Designing a minibinder for an AraC family transcriptional regulator

How does a small helical protein grip a surface where charged side chains, histidines and hydrophobic groups lie side by side? It must bury nonpolar surface while compensating polar groups for the water they lose. That is the problem posed by our target, an AraC family transcriptional regulator from Bacillales.

The target sequence: MNEDAIFKSVYETILSRDTRHDGQYYVGITSTGIFCRPSCRSRTPKPENVRVYDSIEGALAAGFRPCKRCKPENPSPHGPDAELAETVLGLIRTRYGENLTLHGLASELNMSPYHLQRTFKRTTGISPSRQLLLTRMEEAKRRLSRSEQAIGEIAAAVGFRSASHFSAAFQKAAGCTPNEYREQNARNS

Our starting binder, 63 residues long: SLSPAARAAIAEFEALKDAIQDADSEKEFNQLKKDFKDFFKKLKKEDPALFKMLYEIYDSMMD

In silico complex, binder last:
Amino acid sequence: MNEDAIFKSVYETILSRDTRHDGQYYVGITSTGIFCRPSCRSRTPKPENVRVYDSIEGALAAGFRPCKRCKPENPSPHGPDAELAETVLGLIRTRYGENLTLHGLASELNMSPYHLQRTFKRTTGISPSRQLLLTRMEEAKRRLSRSEQAIGEIAAAVGFRSASHFSAAFQKAAGCTPNEYREQNARNS
Amino acid sequence: SLSPAARAAIAEFEALKDAIQDADSEKEFNQLKKDFKDFFKKLKKEDPALFKMLYEIYDSMMD
């Protein structure tokens, strides 16, 4: 990797407060002895005072202490992985009724299916397909308790192509059948 | 009740599903995709009804 290209790219994000390098690189500021996230809003150091590290351990070994404002030693709520997770969560939240597959999502995001799955799981703790299933089950529960919509119509509305697959997935997730859930949870009895 | 063959096929399907979600490399991930294709090719001949059910789950997850 070209160190000059990395420095230039990171320094541009310091000036612009862009989060794209947060969690990947760390900025040691020689005039203060602290290290920050590249996007830290508290500092605009001169280029000659900036040292770029690719790990927290590297910045600490060089004698820098973490910034108390941006807290670079904590998991970043920003940066490319967090932004990807938020994007995918948003797509699931709005499009759970569609045929959303790993390959389809990866294609829309110009990523390999492997990288999308691994990044999303590392960031959120579960796979995109698992998150989609959970979202569909919560929406099915809402429809079961708030309406008289037929079970097959609910299955289709939440994205299942098969009522039998829906019922099996629902029973595994909720511990009872869709009809049993409705009988136990109807809001307007 | 399911036959022993159907229970074995479901167990193999679940094992493949767990493995691909936990793949440690792109090579492993891609190999597991090929393993799914081989699994379904055999299952379609041996138990078309079970094939239809498991393939719908796979397709909704992957494709």
């Amino acid at each position: 990797m070209n160190e000059d290209a990395i420095f230039k790219s990171v320094y541009e994000t310091i000036l612009s407060r862009d989060t794209r390098h947060d969690g990947q690189y760390y900025v040691g500021i020689t005039s203060t002895g602290i290290f920050c996230r590249p996007s830290c809003r508290s500092r605009t150091p001169k280029p000659e005072n900036v040292r770029v590290y690719d790990s927290i351990e590297g910045a600490l070994a060089a004698g820098f202490r973490p910034c108390k404002r941006c807290k670079p030693e904590n998991p970043s709520p920003h940066g490319p992985d967090a932004e990807l997770a938020e994007t995918v969560l948003g797509l699931i939240r709005t499009r759970y009724g569609e045929n959303l597959t790993l390959h389809g999502l990866a294609s829309e995001l110009n990523m390999s299916p492997y990288h999308l799955q691994r990044t999303f799981k590392r960031t959120t703790g579960i796979s995109p397909s698992r998150q989609l299933l959970l979202t569909r089950m919560e929406e099915a529960k809402r429809r079961l308790s708030r309406s008289e919509q037929a079970i097959g119509e609910i299955a289709a509305a939440v994205g299942f192509r098969s009522a039998s697959h829906f019922s099996a997935a629902f029973q595994k997730a909720a511990g009872c059948t869709p009809n049993e859930y409705r009988e136990q949870n109807a809001r307007n009895s | 009740s399911l036959s022993p063959a159907a229970r074995a096929a479901i167990a193999e399907f679940e094992a493949l599903k767990d493995a691909i979600q936990d793949a440690d490399s792109e090579k492993e991930f891609n190999q597991l995709k090929k393993d799914f294709k081989d699994f379904f090719k055999k299952l379609k001949k041996e138990d078309p009804a079970l094939f239809k059910m498991l393939y719908e789950i796979y397709d909704s997850m992957m494709d």

Every structure and outcome here is computed rather than measured, reflecting how a prediction model rates each variant's interface. All edits are to the binder, and each design is built on and compared with the best so far, the working design.

1. We begin with phenylalanine 29 to leucine, in helix 2, which ranks worse. Neither this design nor the start is placed reliably on the target, so contacts cannot explain the difference. We keep phenylalanine.

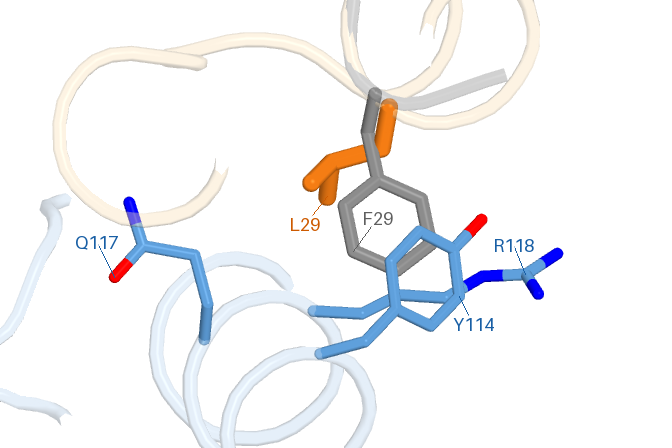
Phenylalanine 29 to leucine near target Tyr114, Gln117 and Arg118, with the old side chain gray, the new one orange and target residues blue. Dashes in these pictures mark polar contacts in a single prediction; some don't hold up in repeat predictions, and the text doesn't count them.

2. Lysine 33 to glutamate, also in helix 2, is predicted to improve binding greatly. The binder now adopts a well-defined position, with its Glu33 hydrogen bonding to target His103. An acid may suit that histidine's surroundings better than a base, though one bond need not explain the whole gain. This becomes the working design.

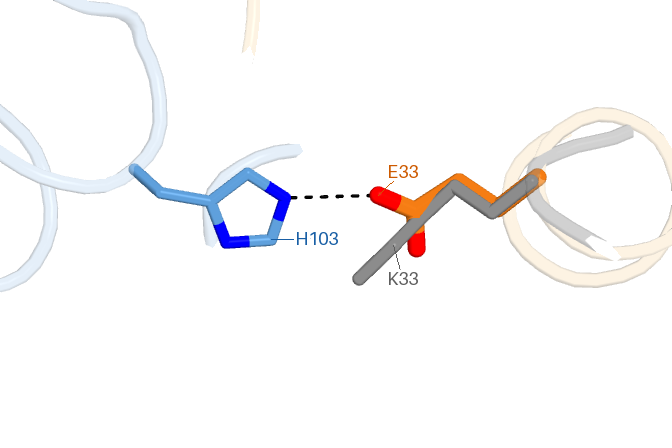
Lysine 33 to glutamate, beside target His103.

3. With serine 25 to isoleucine, predicted affinity decreases sharply. Binder Ser25, in the loop before helix 2, makes a backbone hydrogen bond to target Tyr114, whereas the variant has no dependable placement. A bulkier side chain may distort the loop, so serine stays.

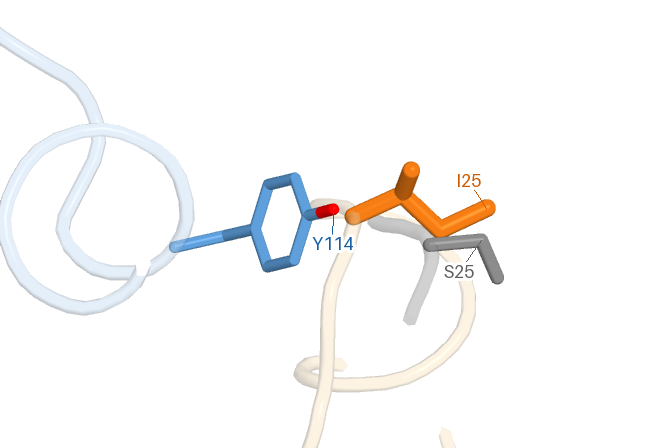
Serine 25 to isoleucine, overlaid on the earlier pose beside target Tyr114.

4. Glutamate 56 to tryptophan, in helix 3, is predicted to impair binding. The glutamate only grazes target Arg161 and Ser162. Tryptophan rests against target Phe160, Arg161 and His165, and binder Met53 gains contact with that histidine. Perhaps losing a negative charge near arginine outweighs the extra packing. We retain glutamate.

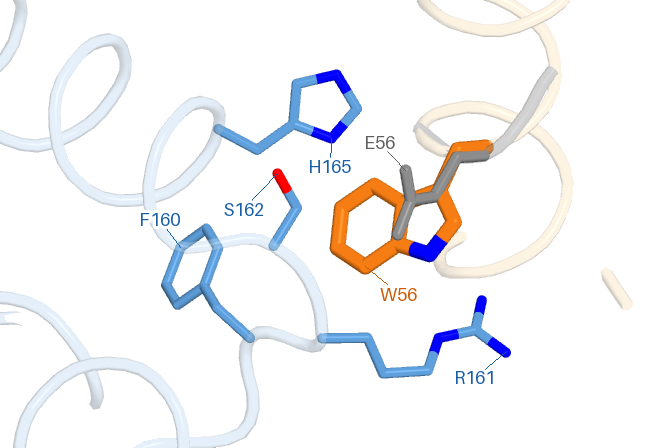
Glutamate 56 to tryptophan, with target Phe160, Arg161, Ser162 and His165.

5. Phenylalanine 29 to valine ranks far worse. In the working design, the ring nestles against target Leu102, Pro113 and Tyr114; with valine, the binder's position becomes uncertain. Valine is hydrophobic too, but probably too short to span this patch, and we discard it.

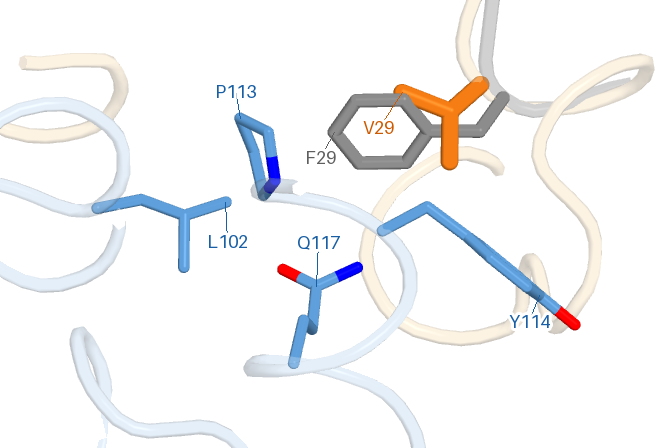
Phenylalanine 29 to valine, overlaid on the earlier pose near target Leu102, Pro113 and Tyr114.

6. Glutamate 26 to lysine, in helix 2, is predicted to be damaging. Both side chains lie against target Tyr114, so the contacts leave this unexplained. An acid may better suit the beginning of a helix, and glutamate remains.

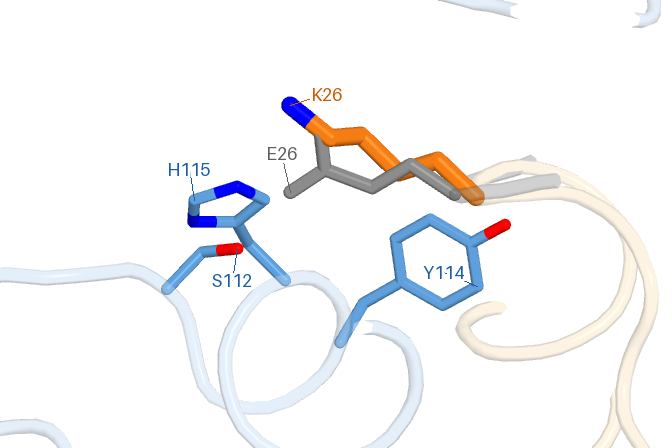
Glutamate 26 to lysine, with target Ser112, Tyr114 and His115.

7. Together, lysine 17 to isoleucine and methionine 53 to phenylalanine are predicted to be advantageous. Position 17, in helix 1, has no lasting target contact before or after. In helix 3, Met53 has none either, while Phe53 brushes target Ser164, His165 and Ala168. Binder Gln21 also gains a hydrogen bond to target Ser127. We cannot credit either edit alone, and both enter the working design.

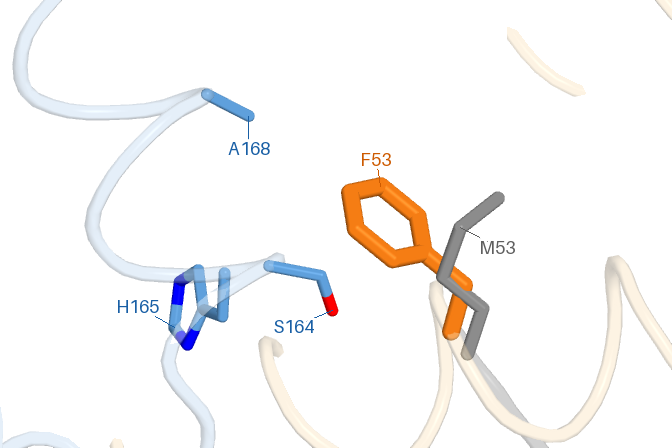
Methionine 53 to phenylalanine, near target Ser164, His165 and Ala168.

8. Pairing serine 25 to tyrosine with glutamate 56 to asparagine ranks far worse. The original residues offer a backbone hydrogen bond to target Tyr114 and light contact with target Arg161 and Ser162, respectively; the variant cannot be docked convincingly. Loop crowding, lost charge or both could be responsible. Neither edit is kept.

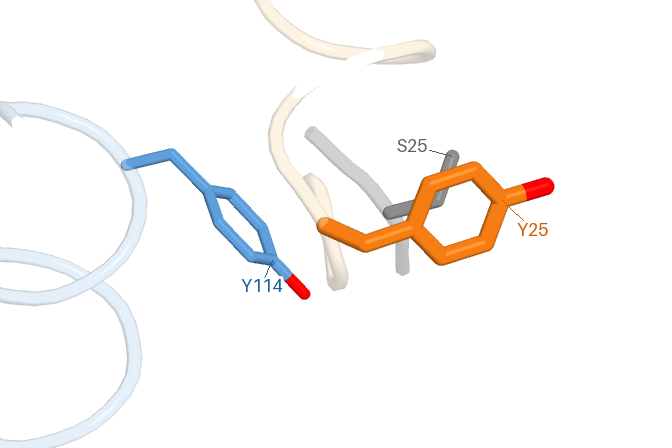
Serine 25 to tyrosine, overlaid on the earlier pose beside target Tyr114.

9. At the binder's C-terminus, methionine 62 to lysine plus aspartate 63 to threonine is predicted to impair binding severely. Met62, ending helix 3, leans on target Leu102 and hydrogen bonds backbone to backbone with target His103. Binder Asp63 makes a backbone hydrogen bond to target Thr101. The variant loses its clear placement, possibly from putting charge against leucine, though the edits are confounded. We drop both.

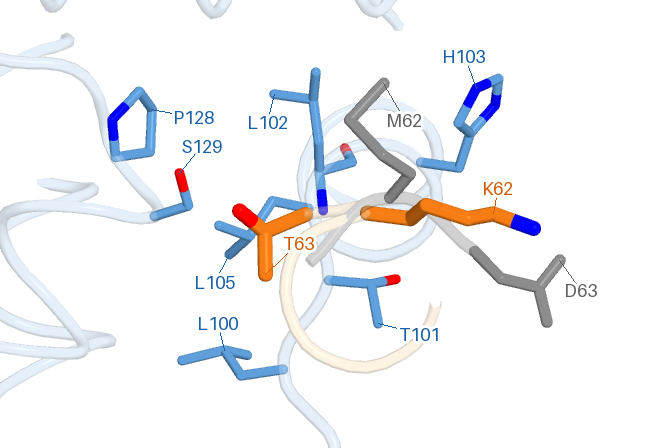
Methionine 62 to lysine and aspartate 63 to threonine, overlaid on the earlier pose near target Thr101, Leu102 and His103.

10. Predicted affinity decreases with methionine 62 to isoleucine. The backbone bond to target His103 survives, but packing against target Leu102 disappears. Target Ser129 also trades its hydrogen bond with binder Gln21 for a backbone one with binder Met61. The flexible, unbranched methionine seems to reach where isoleucine cannot, and it stays.

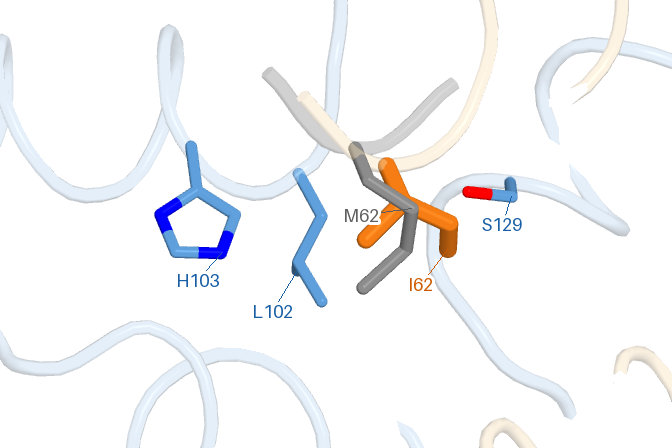
Methionine 62 to isoleucine, with target Leu102, His103 and Ser129.

11. Methionine 62 to glutamate is predicted to be highly damaging. No trustworthy arrangement replaces the one holding methionine against target Leu102 and His103. A charged group is probably costly to bury beside that leucine, so the working design stands.

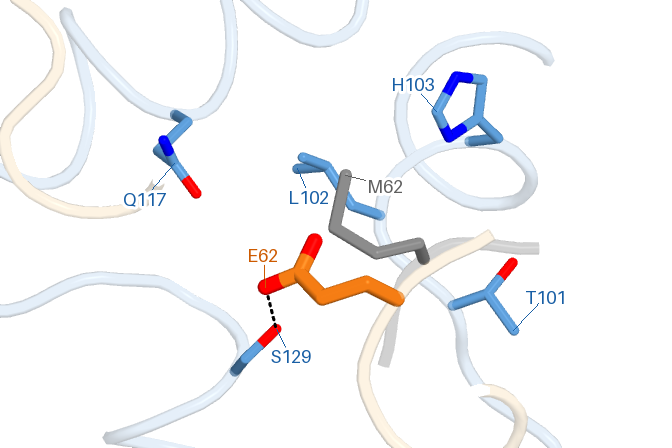
Methionine 62 to glutamate, near target Thr101, Leu102 and His103.

12. Lysine 27 to glutamate, in helix 2, is predicted to be tolerated, ranking about the same. Neither residue touches the target consistently, which may explain why reversing the charge matters so little. Without a gain, we keep lysine.

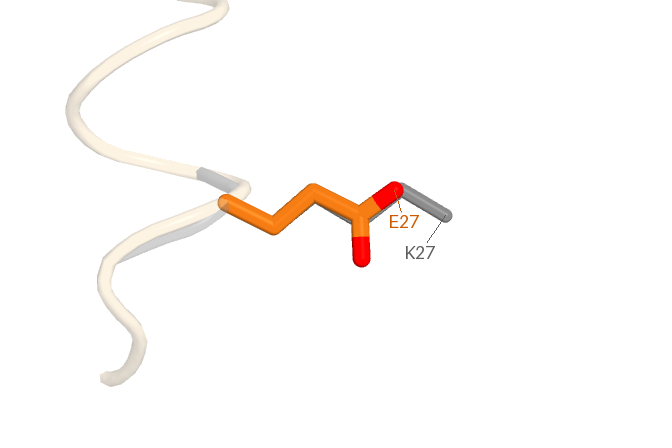
Lysine 27 to glutamate, with no target residue close enough to draw.

13. The design combining phenylalanine 29 to isoleucine and aspartate 59 to asparagine ranks far worse. It removes both the ring that meets target Leu102, Pro113 and Tyr114 and the helix 3 charge that forms a salt bridge with target Arg161. Either loss could explain why its position is unresolved, and neither edit goes forward.

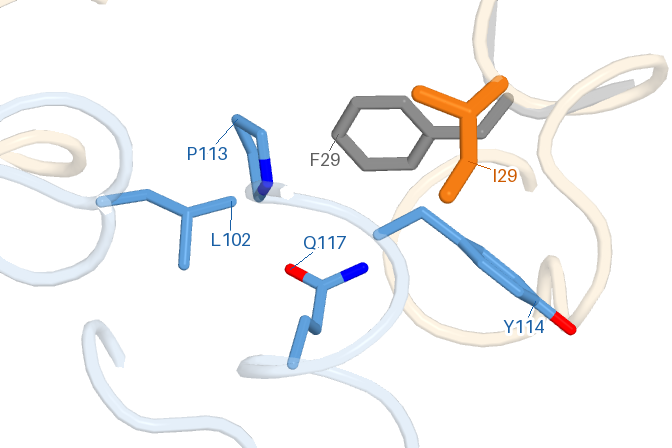
Phenylalanine 29 to isoleucine, overlaid on the earlier pose near target Leu102, Pro113 and Tyr114.

14. Glutamine 21 to aspartate, with glutamate 33 to lysine, is predicted to impair binding. In helix 1, Gln21 hydrogen bonds to target Lys121, Ser127 and Ser129. Aspartate keeps the first two bonds and adds a salt bridge to that lysine, but loses the third bond and the packing against target Ser127. Elsewhere, binder Met61 stops packing against target Ser129, while binder Phe53 settles onto target His165. Notice that binder Lys33 still hydrogen bonds to target His103, so that bond does not require glutamate. We cannot apportion the decline, and keep neither edit.

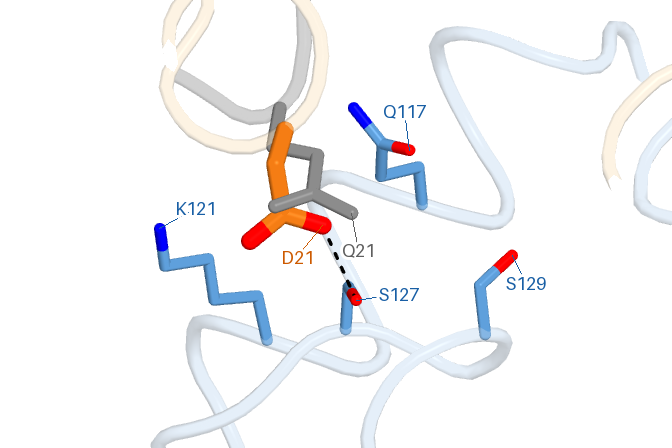
Glutamine 21 to aspartate, with target Gln117, Lys121, Ser127 and Ser129.

15. With aspartate 63 to asparagine, predicted affinity increases. The terminal residue exchanges a backbone hydrogen bond to target Thr101 for glancing contact with target Thr101 and His103, which hardly explains a gain. Removing a charge beside the chain's own terminal carboxylate might help. The edit joins the working design.

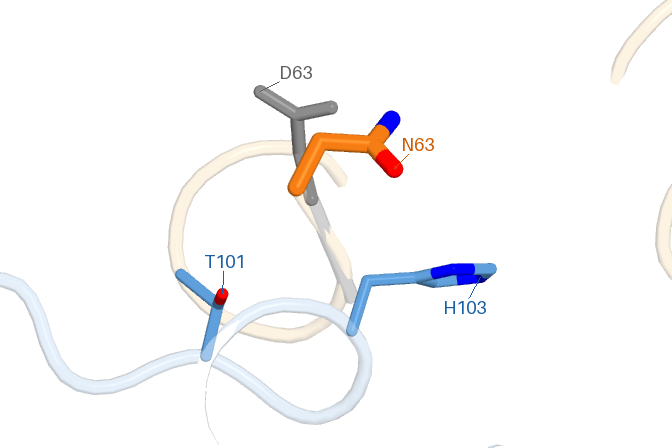
Aspartate 63 to asparagine, beside target Thr101 and His103.

16. Leucine 54 to glutamine, in helix 3, leaves predicted affinity essentially unchanged. Neither side chain maintains contact with the target, so the interface is presumably indifferent to this change in polarity. Leucine stays.

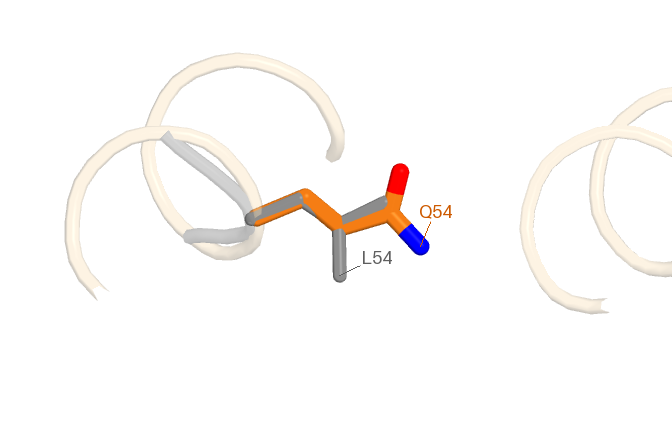
Leucine 54 to glutamine, with no target residue close enough to draw.

The best overall is design 15, which ranks far better than the start and has a confidently predicted interface. It carries lysine 17 to isoleucine, lysine 33 to glutamate, methionine 53 to phenylalanine and aspartate 63 to asparagine.

Its sequence: SLSPAARAAIAEFEALIDAIQDADSEKEFNQLEKDFKDFFKKLKKEDPALFKFLYEIYDSMMN

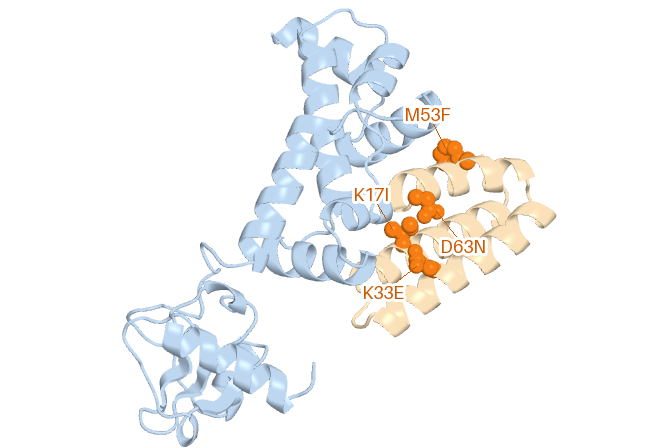
The final complex, with the target pale blue, the binder pale orange and side chains that differ from the start as orange spheres.

So what does this target want? The predictions favor hydrophobic side chains of particular shapes around target Leu102: an aromatic ring at binder position 29, also reaching target Pro113 and Tyr114, and a flexible methionine at 62. Binder Phe53 and Ile57 add packing against target His165, although their separate contributions are untested.

Around these, the predictions favor glutamate at binder position 33 facing target His103, glutamate at 26, a small serine at 25 and neutral asparagine at 63. The best model also has hydrogen bonds from binder Gln21, and pairs binder Glu14, Asp22, Asp24 and Asp59 with target Lys172, Lys121, Arg118 and Arg161, respectively, suggesting that acids suit this site's basic residues.

Binder positions 27 and 54 appear more forgiving. What the predictions advise against is a smaller aliphatic residue at 29, charge or beta branching at 62, bulk at 25, lysine at 26, and trading the glutamate at 56 for a large ring, even one that touches more of the target.